Designing an antibody Fv against a DUF6922 protein

The target was a DUF6922 domain-containing protein from Bacillota, possibly just one domain of it. Its site combined loops and helices, presenting an exposed tryptophan, other aromatic rings and charges of both signs.

Target sequence: MKKTIPERFKIYFWDVNIDEIDLEKHKRFVIERILNYGDHQALFWLKENYDETMIKEAVKKSRNLTRKTARFWQAYFNLSEEEMRCFTKF

The binder was an antibody Fv with a heavy chain (HC) and a light chain (LC), each numbered sequentially. Residues without a chain label belong to the target.

Starting design: VH: QVQLVESGGGLVQPGGSLRLSCAASGFTFRNYIMSWVRQAPGKGLEWVSAINNSGGSTYYADSVKGRFTISRDNSKNTLYLQMNSLRAEDTAVYYCARRDVPLSDRIDSYVWGQGTLVTVSS VL: QSALTQPASVSGSPGQSITISCTGTSSDVGNLLFVSWYQQHPGKAPKLMIYGVDKRPSGVSNRFSGSKSGNTASLTISGLQAGDEADYYCSSAAVKEMTYVFGTGTKVEIK

A model of the two together, with the target as the first chain:
Amino acid sequence: MKKTIPERFKIYFWDVNIDEIDLEKHKRFVIERILNYGDHQALFWLKENYDETMIKEAVKKSRNLTRKTARFWQAYFNLSEEEMRCFTKF
Amino acid sequence: QVQLVESGGGLVQPGGSLRLSCAASGFTFRNYIMSWVRQAPGKGLEWVSAINNSGGSTYYADSVKGRFTISRDNSKNTLYLQMNSLRAEDTAVYYCARRDVPLSDRIDSYVWGQGTLVTVSS
Amino acid sequence: QSALTQPASVSGSPGQSITISCTGTSSDVGNLLFVSWYQQHPGKAPKLMIYGVDKRPSGVSNRFSGSKSGNTASLTISGLQAGDEADYYCSSAAVKEMTYVFGTGTKVEIK
């Protein structure tokens, strides 16, 4: 059975058609949204569905992290600004 | 061909009510988040409200909360805006708009209706 | 409440490049995660020109490009043409507040 976003976390995806979200195909978007806006329970759920390597890659390659989120996960993963697209030019 | 046709605008006194309709065609209406956006004469665009694909979740700008109600009838491919307790500052052209989903790589054209004018005159 | 601030007008000569700024003034909108740009000619409905900060829908000229830096998104129109005279609006979701915001609007004038 295909995994979906738990009902209690759907508020973080209010602005998109939730039925179109595929946790494998849209993993970057799901990770971005939970890292930006999710609570502790949402982050725990995220880590159950994506390993730390996938989360680290999203942090490095995403252009869609808030400044607060980008700085937090930069420190957490000990990343330079040059390693993160959020801090480089488009 | 994707079309959005608004209706129900007109002249109304302050404190009055109007119901706007938007007939959708040319796409699978029930799959899209829909919005109302208004533009006062000579002014900029102002987002008013949005409703999710099923109609189960609704969102409003602070300026209209408690006075306006967005709804949809997926069996009739129609979006609605019930406007109550109208004020002079609600005078605007009201556009129906389909919101594209940013997680998709595919983009059809965004479709705005031509708008319907609501005039609230004391 | 979130706000997106744009200059009231920007002008240029035919063939020049111009840039329209869009600055987020709140903590939610200032992140500019989902920035779109709309063109509106007088009496017409708005037309989407850029979505996702820098992506063009099919049918939009590659003379239109988008970018962002800090809390400011930019729309650049290269090779300015008479048909580019219009009002331009940025927009963004205020994801935390569960609303959408349009910018204050910029009139582009050709001299």

The structures and binding effects described here all came from prediction, and none was measured. Initially, the HC lay against Asp15, Val16 and Asn17 and reached Phe29, while the LC met Arg33, Tyr37, Asn64, Thr66, Arg67 and Phe90. Both chains touched Trp14. Each variant was built on the running best, at first the starting design.

1. HC Val101→Tyr was paired with LC Thr99→His. The valine, in CDR-H3, had packed against Val16, and the threonine, in CDR-L3, had grazed Trp14. The variant's predicted binding fell far below the running best. No reliable pose emerged. Either ring may have been too bulky for its position, but their effects could not be separated.

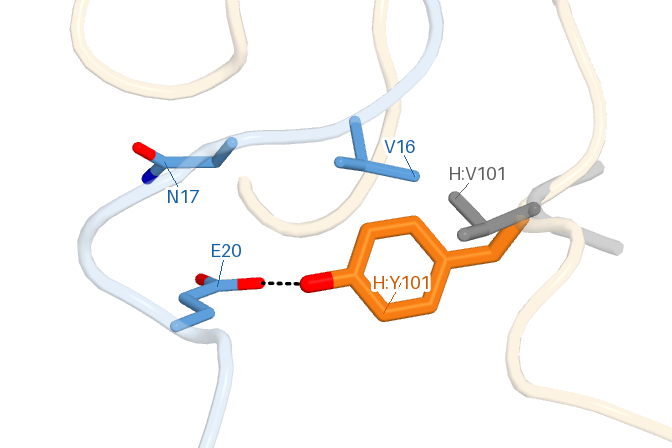
HC Val101→Tyr near Val16, Asn17 and Glu20, with the old side chain gray, the new one orange and target residues blue. Each close-up shows one of several predicted models, with close polar atoms joined by dashes; a bond that most other predictions lack is treated as absent in the text.

2. LC Met98→His replaced a CDR-L3 side chain that had rested on Trp14. The computed call was better, and the variant became the running best. Histidine kept that contact and also reached Ile11. Its flat, rigid ring probably suited the tryptophan's indole better than flexible methionine had.

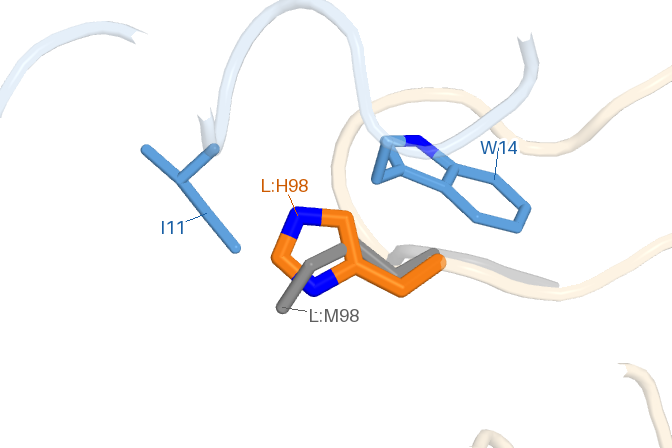
LC Met98→His with Ile11 and Trp14.

3. LC Tyr100→Lys changed another CDR-L3 residue that had packed against Trp14. Modelled binding was severely impaired, and the variant could not be placed on the target with confidence. Lysine presumably could not replace the broad aromatic surface, and may have brought a charge into a poorly hydrated spot.

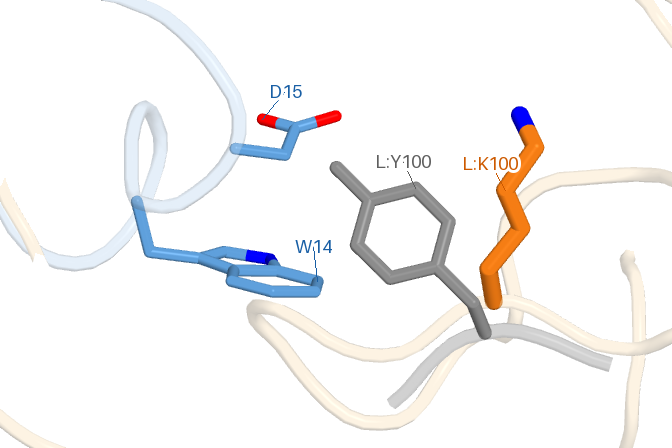
LC Tyr100→Lys, overlaid on the earlier design's pose, with Trp14 and Asp15.

4. LC Phe34→Leu altered a CDR-L1 residue that had lain against Asn64. Judged against the running best, the predicted hold was looser. Leucine scarcely reached Asn64. LC Asp54 traded its salt bridge with Arg63 for packing on Phe90, and HC Asn53 lost a hydrogen bond to Asp19. The shorter, branched side chain seemed to fill the space less well than a ring.

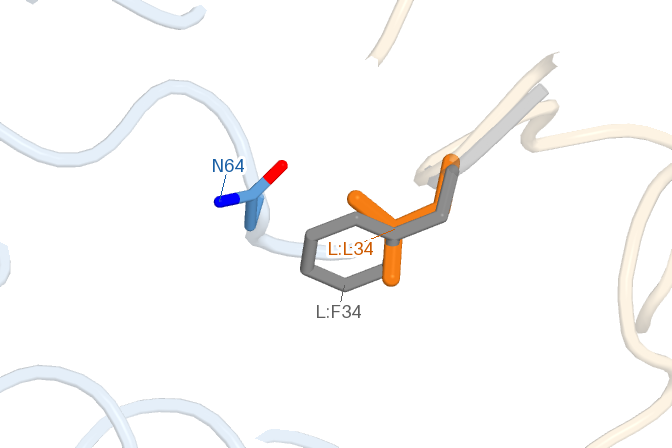
LC Phe34→Leu beside Asn64.

5. LC Phe34→Tyr added a hydroxyl to the same ring beside Asn64. Incorporating it boosted predicted affinity, and it was carried forward with LC His98. Tyrosine preserved the Asn64 packing, and LC Lys96 gained contact with Tyr37. Taken with the leucine result, this suggested that the position favored an aromatic ring, with a polar tip suiting the polar surroundings.

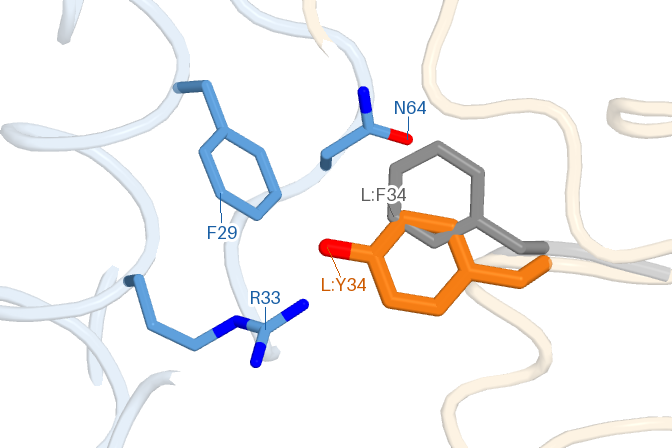
LC Phe34→Tyr among Phe29, Arg33 and Asn64.

6. LC Asp54→Gly and LC Lys55→Glu came together in CDR-L2. The aspartate had formed a salt bridge with Arg63, while the lysine had held a like charge near it. With both substitutions present, the modelled hold loosened. Neither new residue touched the target steadily, and HC Asn53 lost its hydrogen bond to Asn17, although HC Asp105 gained a salt bridge with Lys25. Lost contact or a more flexible loop may have outweighed any relief of repulsion, but neither substitution could be blamed alone.

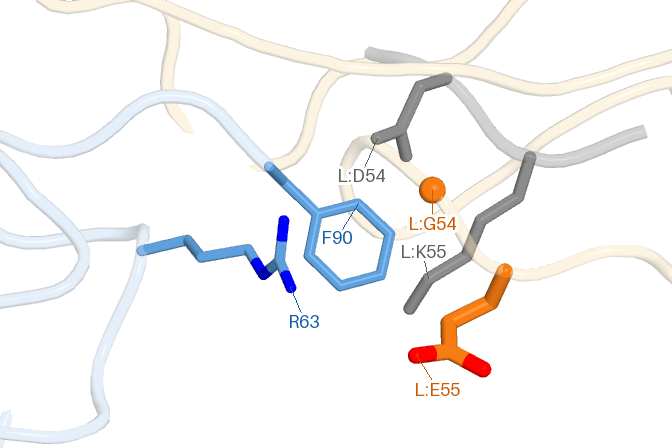
LC Asp54→Gly and LC Lys55→Glu with Arg63 and Phe90.

7. LC Thr99→Gly removed the CDR-L3 side chain that had only brushed Trp14. In prediction, the variant underperformed the running best by a wide margin. Glycine still brushed Trp14, so the contacts did not explain the loss. Threonine may have maintained the loop's shape, positioning LC His98 and LC Tyr100 on either side, which would also fit variant 1.

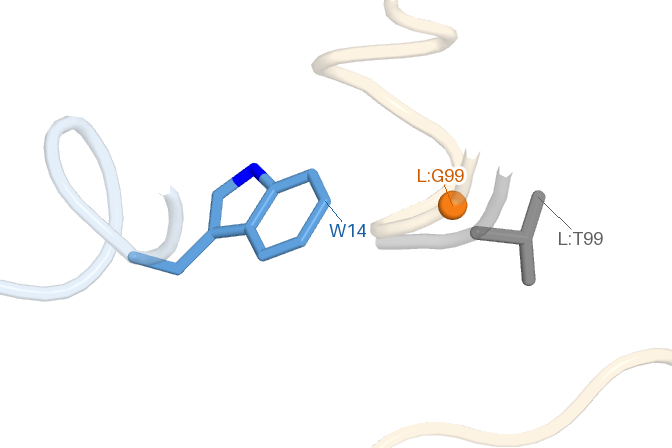
LC Thr99→Gly beside Trp14.

8. HC Arg106→Leu changed a CDR-H3 residue that had made no lasting target contact. The computed call was no real difference, so arginine stayed. Leucine packed against Phe29, a reasonable hydrophobic pairing, but apparently one too peripheral to matter.

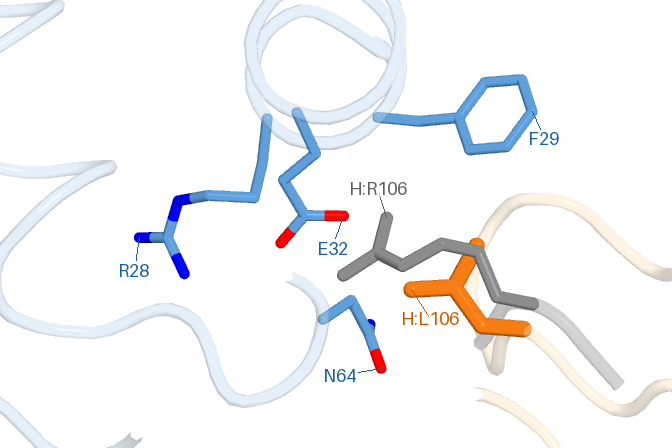
HC Arg106→Leu with Arg28, Phe29, Glu32 and Asn64.

9. HC Leu103→Val shortened a CDR-H3 side chain that had touched Val16, Glu20, Ile21, His26 and Phe29. Predicted binding was essentially unchanged, and leucine was retained. Valine gave up Glu20 and Ile21 but kept the others, while LC Lys68 gained a backbone hydrogen bond with Phe90 and LC His98 regained Ile11. Covering Val16, His26 and Phe29 seemed to be enough.

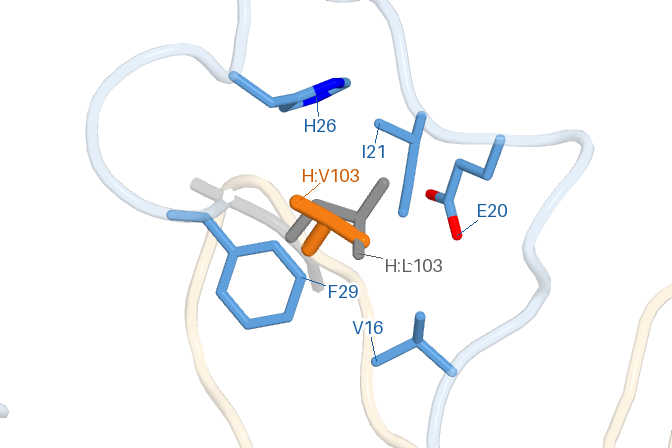
HC Leu103→Val among Val16, Glu20, Ile21, His26 and Phe29.

10. LC Asp54→Tyr replaced the CDR-L2 partner of Arg63. Against the running best, the modelled hold was neither firmer nor looser, and aspartate remained. Tyrosine packed against Phe90 instead. Aromatic contact plausibly compensated for the salt bridge, whereas the glycine in variant 6 had offered neither.

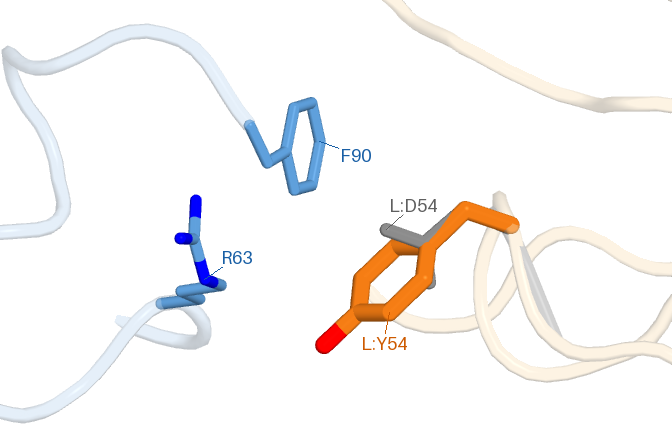
LC Asp54→Tyr with Arg63 and Phe90.

11. HC Ser104→Asp put a charge at a CDR-H3 position that had lacked a steady target contact. Incorporating it did not appreciably alter predicted affinity, and it was not kept. Aspartate formed a salt bridge with Lys25 and a hydrogen bond to His26, and the backbone bond between LC Lys68 and Phe90 appeared again. The new polar bonds may only have repaid the cost of displacing water.

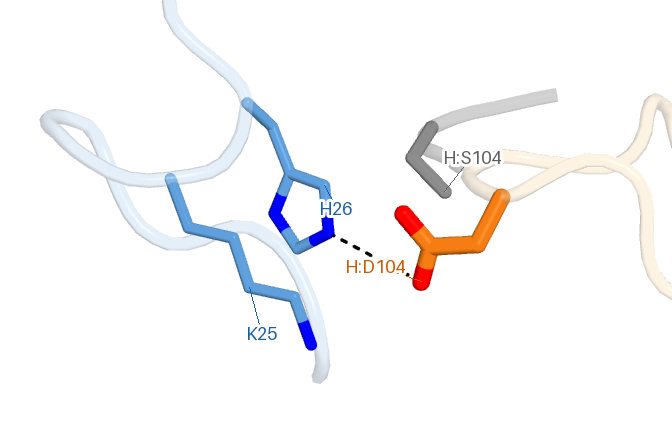
HC Ser104→Asp with Lys25 and His26.

12. LC Asn31→Asp was combined with LC Ala93→Val. The asparagine, in CDR-L1, had packed on Thr66 and hydrogen-bonded to the Arg67 backbone; the alanine, in CDR-L3, had made no steady target contact. With both present, the predicted hold tightened, and this became the running best. Aspartate kept the old contacts and added packing and a salt bridge with Arg67, while valine reached Trp14. HC Arg106 also paired with Asp15, although like charges drew close: HC Arg106 to Arg33, and HC Asp108 to Asp15. Charge pairing and fuller coverage of the indole were both plausible causes, but neither substitution was tested alone.

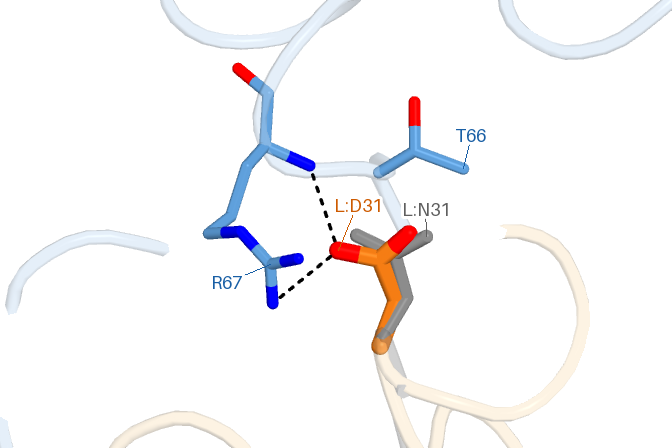
LC Asn31→Asp with Thr66 and Arg67.

13. LC Asp28→Ser accompanied LC His98→Ile. The aspartate, in CDR-L1, had not steadily engaged the target, whereas the histidine had packed on Trp14. The variant's computed binding trailed far behind the running best. Serine made no lasting contact, and isoleucine still touched Trp14. The LC gained contacts at Arg63, Asn64 and Leu65, but HC Asn31 lost Asn17, HC Tyr59 lost Trp14 and HC Arg106 lost Asp15. The Fv had seemingly tilted toward its LC side, through either substitution or both.

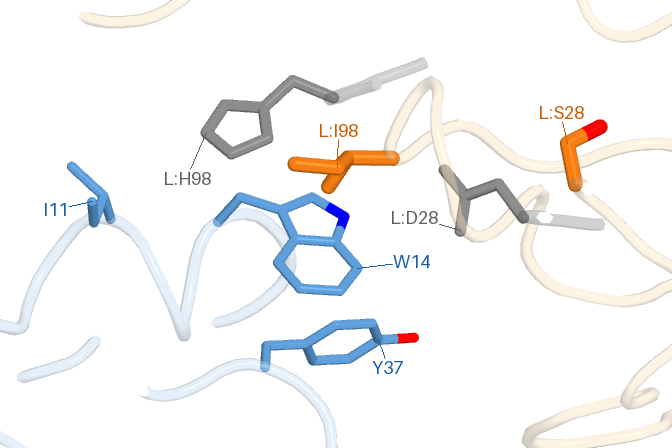
LC His98→Ile and LC Asp28→Ser, with Ile11, Trp14 and Tyr37 drawn.

14. HC Ser104→Asp was tried on the updated running best, where the serine lightly touched Lys25 and His26. The predicted call was no difference, and serine stayed. Aspartate hydrogen-bonded to His26, this time without the Lys25 salt bridge. Two neutral results suggested that this polar edge had little to offer an added acid.

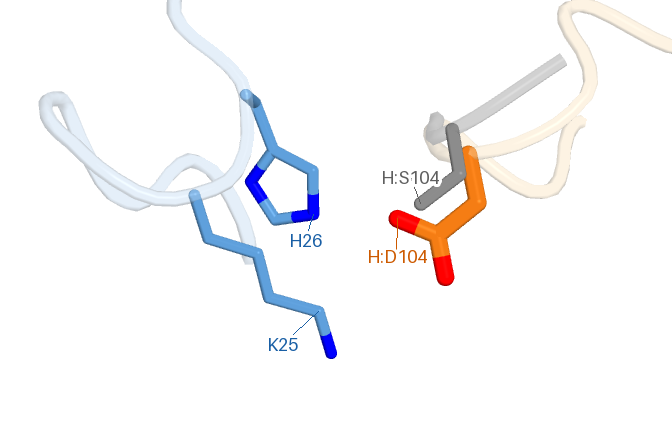
HC Ser104→Asp beside Lys25 and His26.

15. LC Val95→Met lengthened a CDR-L3 residue that had packed on Arg33 and Tyr37 and made a backbone hydrogen bond to Trp14. Modelled binding was about the same, so valine was kept. Methionine preserved those contacts and added packing on Trp14 and Asp15. However, HC Leu103 lost Val16, and HC Arg106 moved away from both Asp15 and Arg33. Gains and losses probably cancelled.

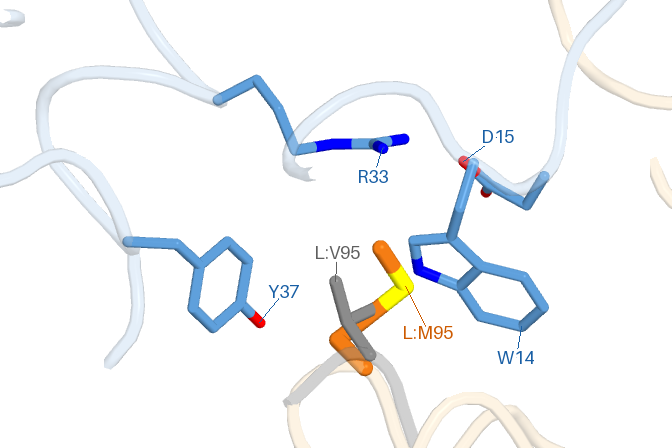
LC Val95→Met among Trp14, Asp15, Arg33 and Tyr37.

16. HC Tyr59→Asp was made with LC Leu33→Val. The tyrosine, in CDR-H2, had packed against Trp14, and the leucine, in CDR-L1, against Asn64 and Thr66. Compared with the running best, the predicted hold was far looser. No dependable pose was found. Replacing a ring with a charge beside Trp14 echoed variant 3, but the shortened LC side chain could also have contributed.

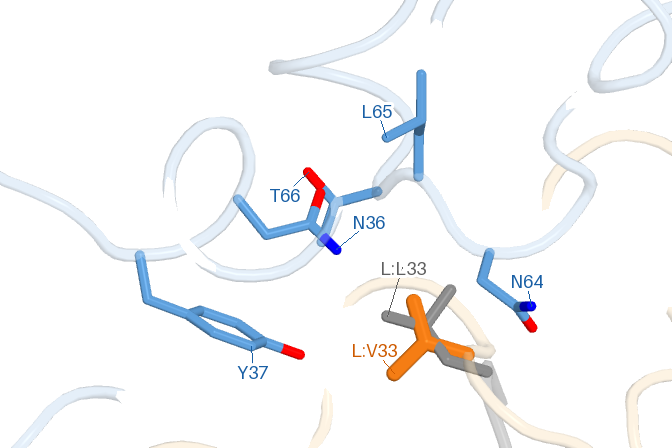
LC Leu33→Val with Asn36, Tyr37, Asn64, Leu65 and Thr66.

The overall best was variant 12, carrying LC Asn31→Asp, LC Phe34→Tyr, LC Ala93→Val and LC Met98→His. Its predicted binding was far better than the starting design's, and its interface was modelled with confidence, including a hydrogen bond from LC Tyr34 to Arg33.

Final design: VH: QVQLVESGGGLVQPGGSLRLSCAASGFTFRNYIMSWVRQAPGKGLEWVSAINNSGGSTYYADSVKGRFTISRDNSKNTLYLQMNSLRAEDTAVYYCARRDVPLSDRIDSYVWGQGTLVTVSS VL: QSALTQPASVSGSPGQSITISCTGTSSDVGDLLYVSWYQQHPGKAPKLMIYGVDKRPSGVSNRFSGSKSGNTASLTISGLQAGDEADYYCSSVAVKEHTYVFGTGTKVEIK

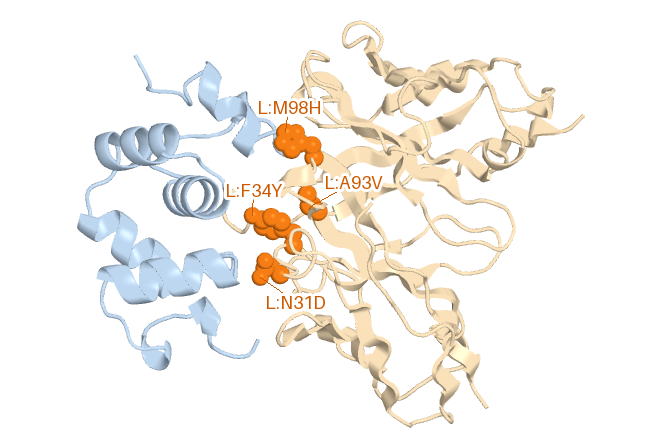
The whole final complex, with the target pale blue, the binder pale orange and side chains that differ from the start as orange spheres.

Above all, the predictions favored enclosing Trp14 with rings at LC His98, LC Tyr100 and HC Tyr59, supported by LC Val93 and the backbone of LC Val95. They favored an aromatic side chain, preferably tyrosine, at LC position 34 beside Asn64 and Arg33. An acid at LC position 31 facing Arg67 was also favored, though only tested together with LC Val93. Aliphatic side chains at HC positions 101 and 103 covered Val16, with leucine or valine serving at 103. LC position 54 accepted either an acid for Arg63 or a ring for Phe90, while extra contacts from HC positions 104 and 106 or LC position 95 brought no predicted gain. The changes to avoid were charged replacements for the rings around Trp14, loss of the ring at LC position 34, and removal of LC Thr99, whose faint contact understated its predicted importance.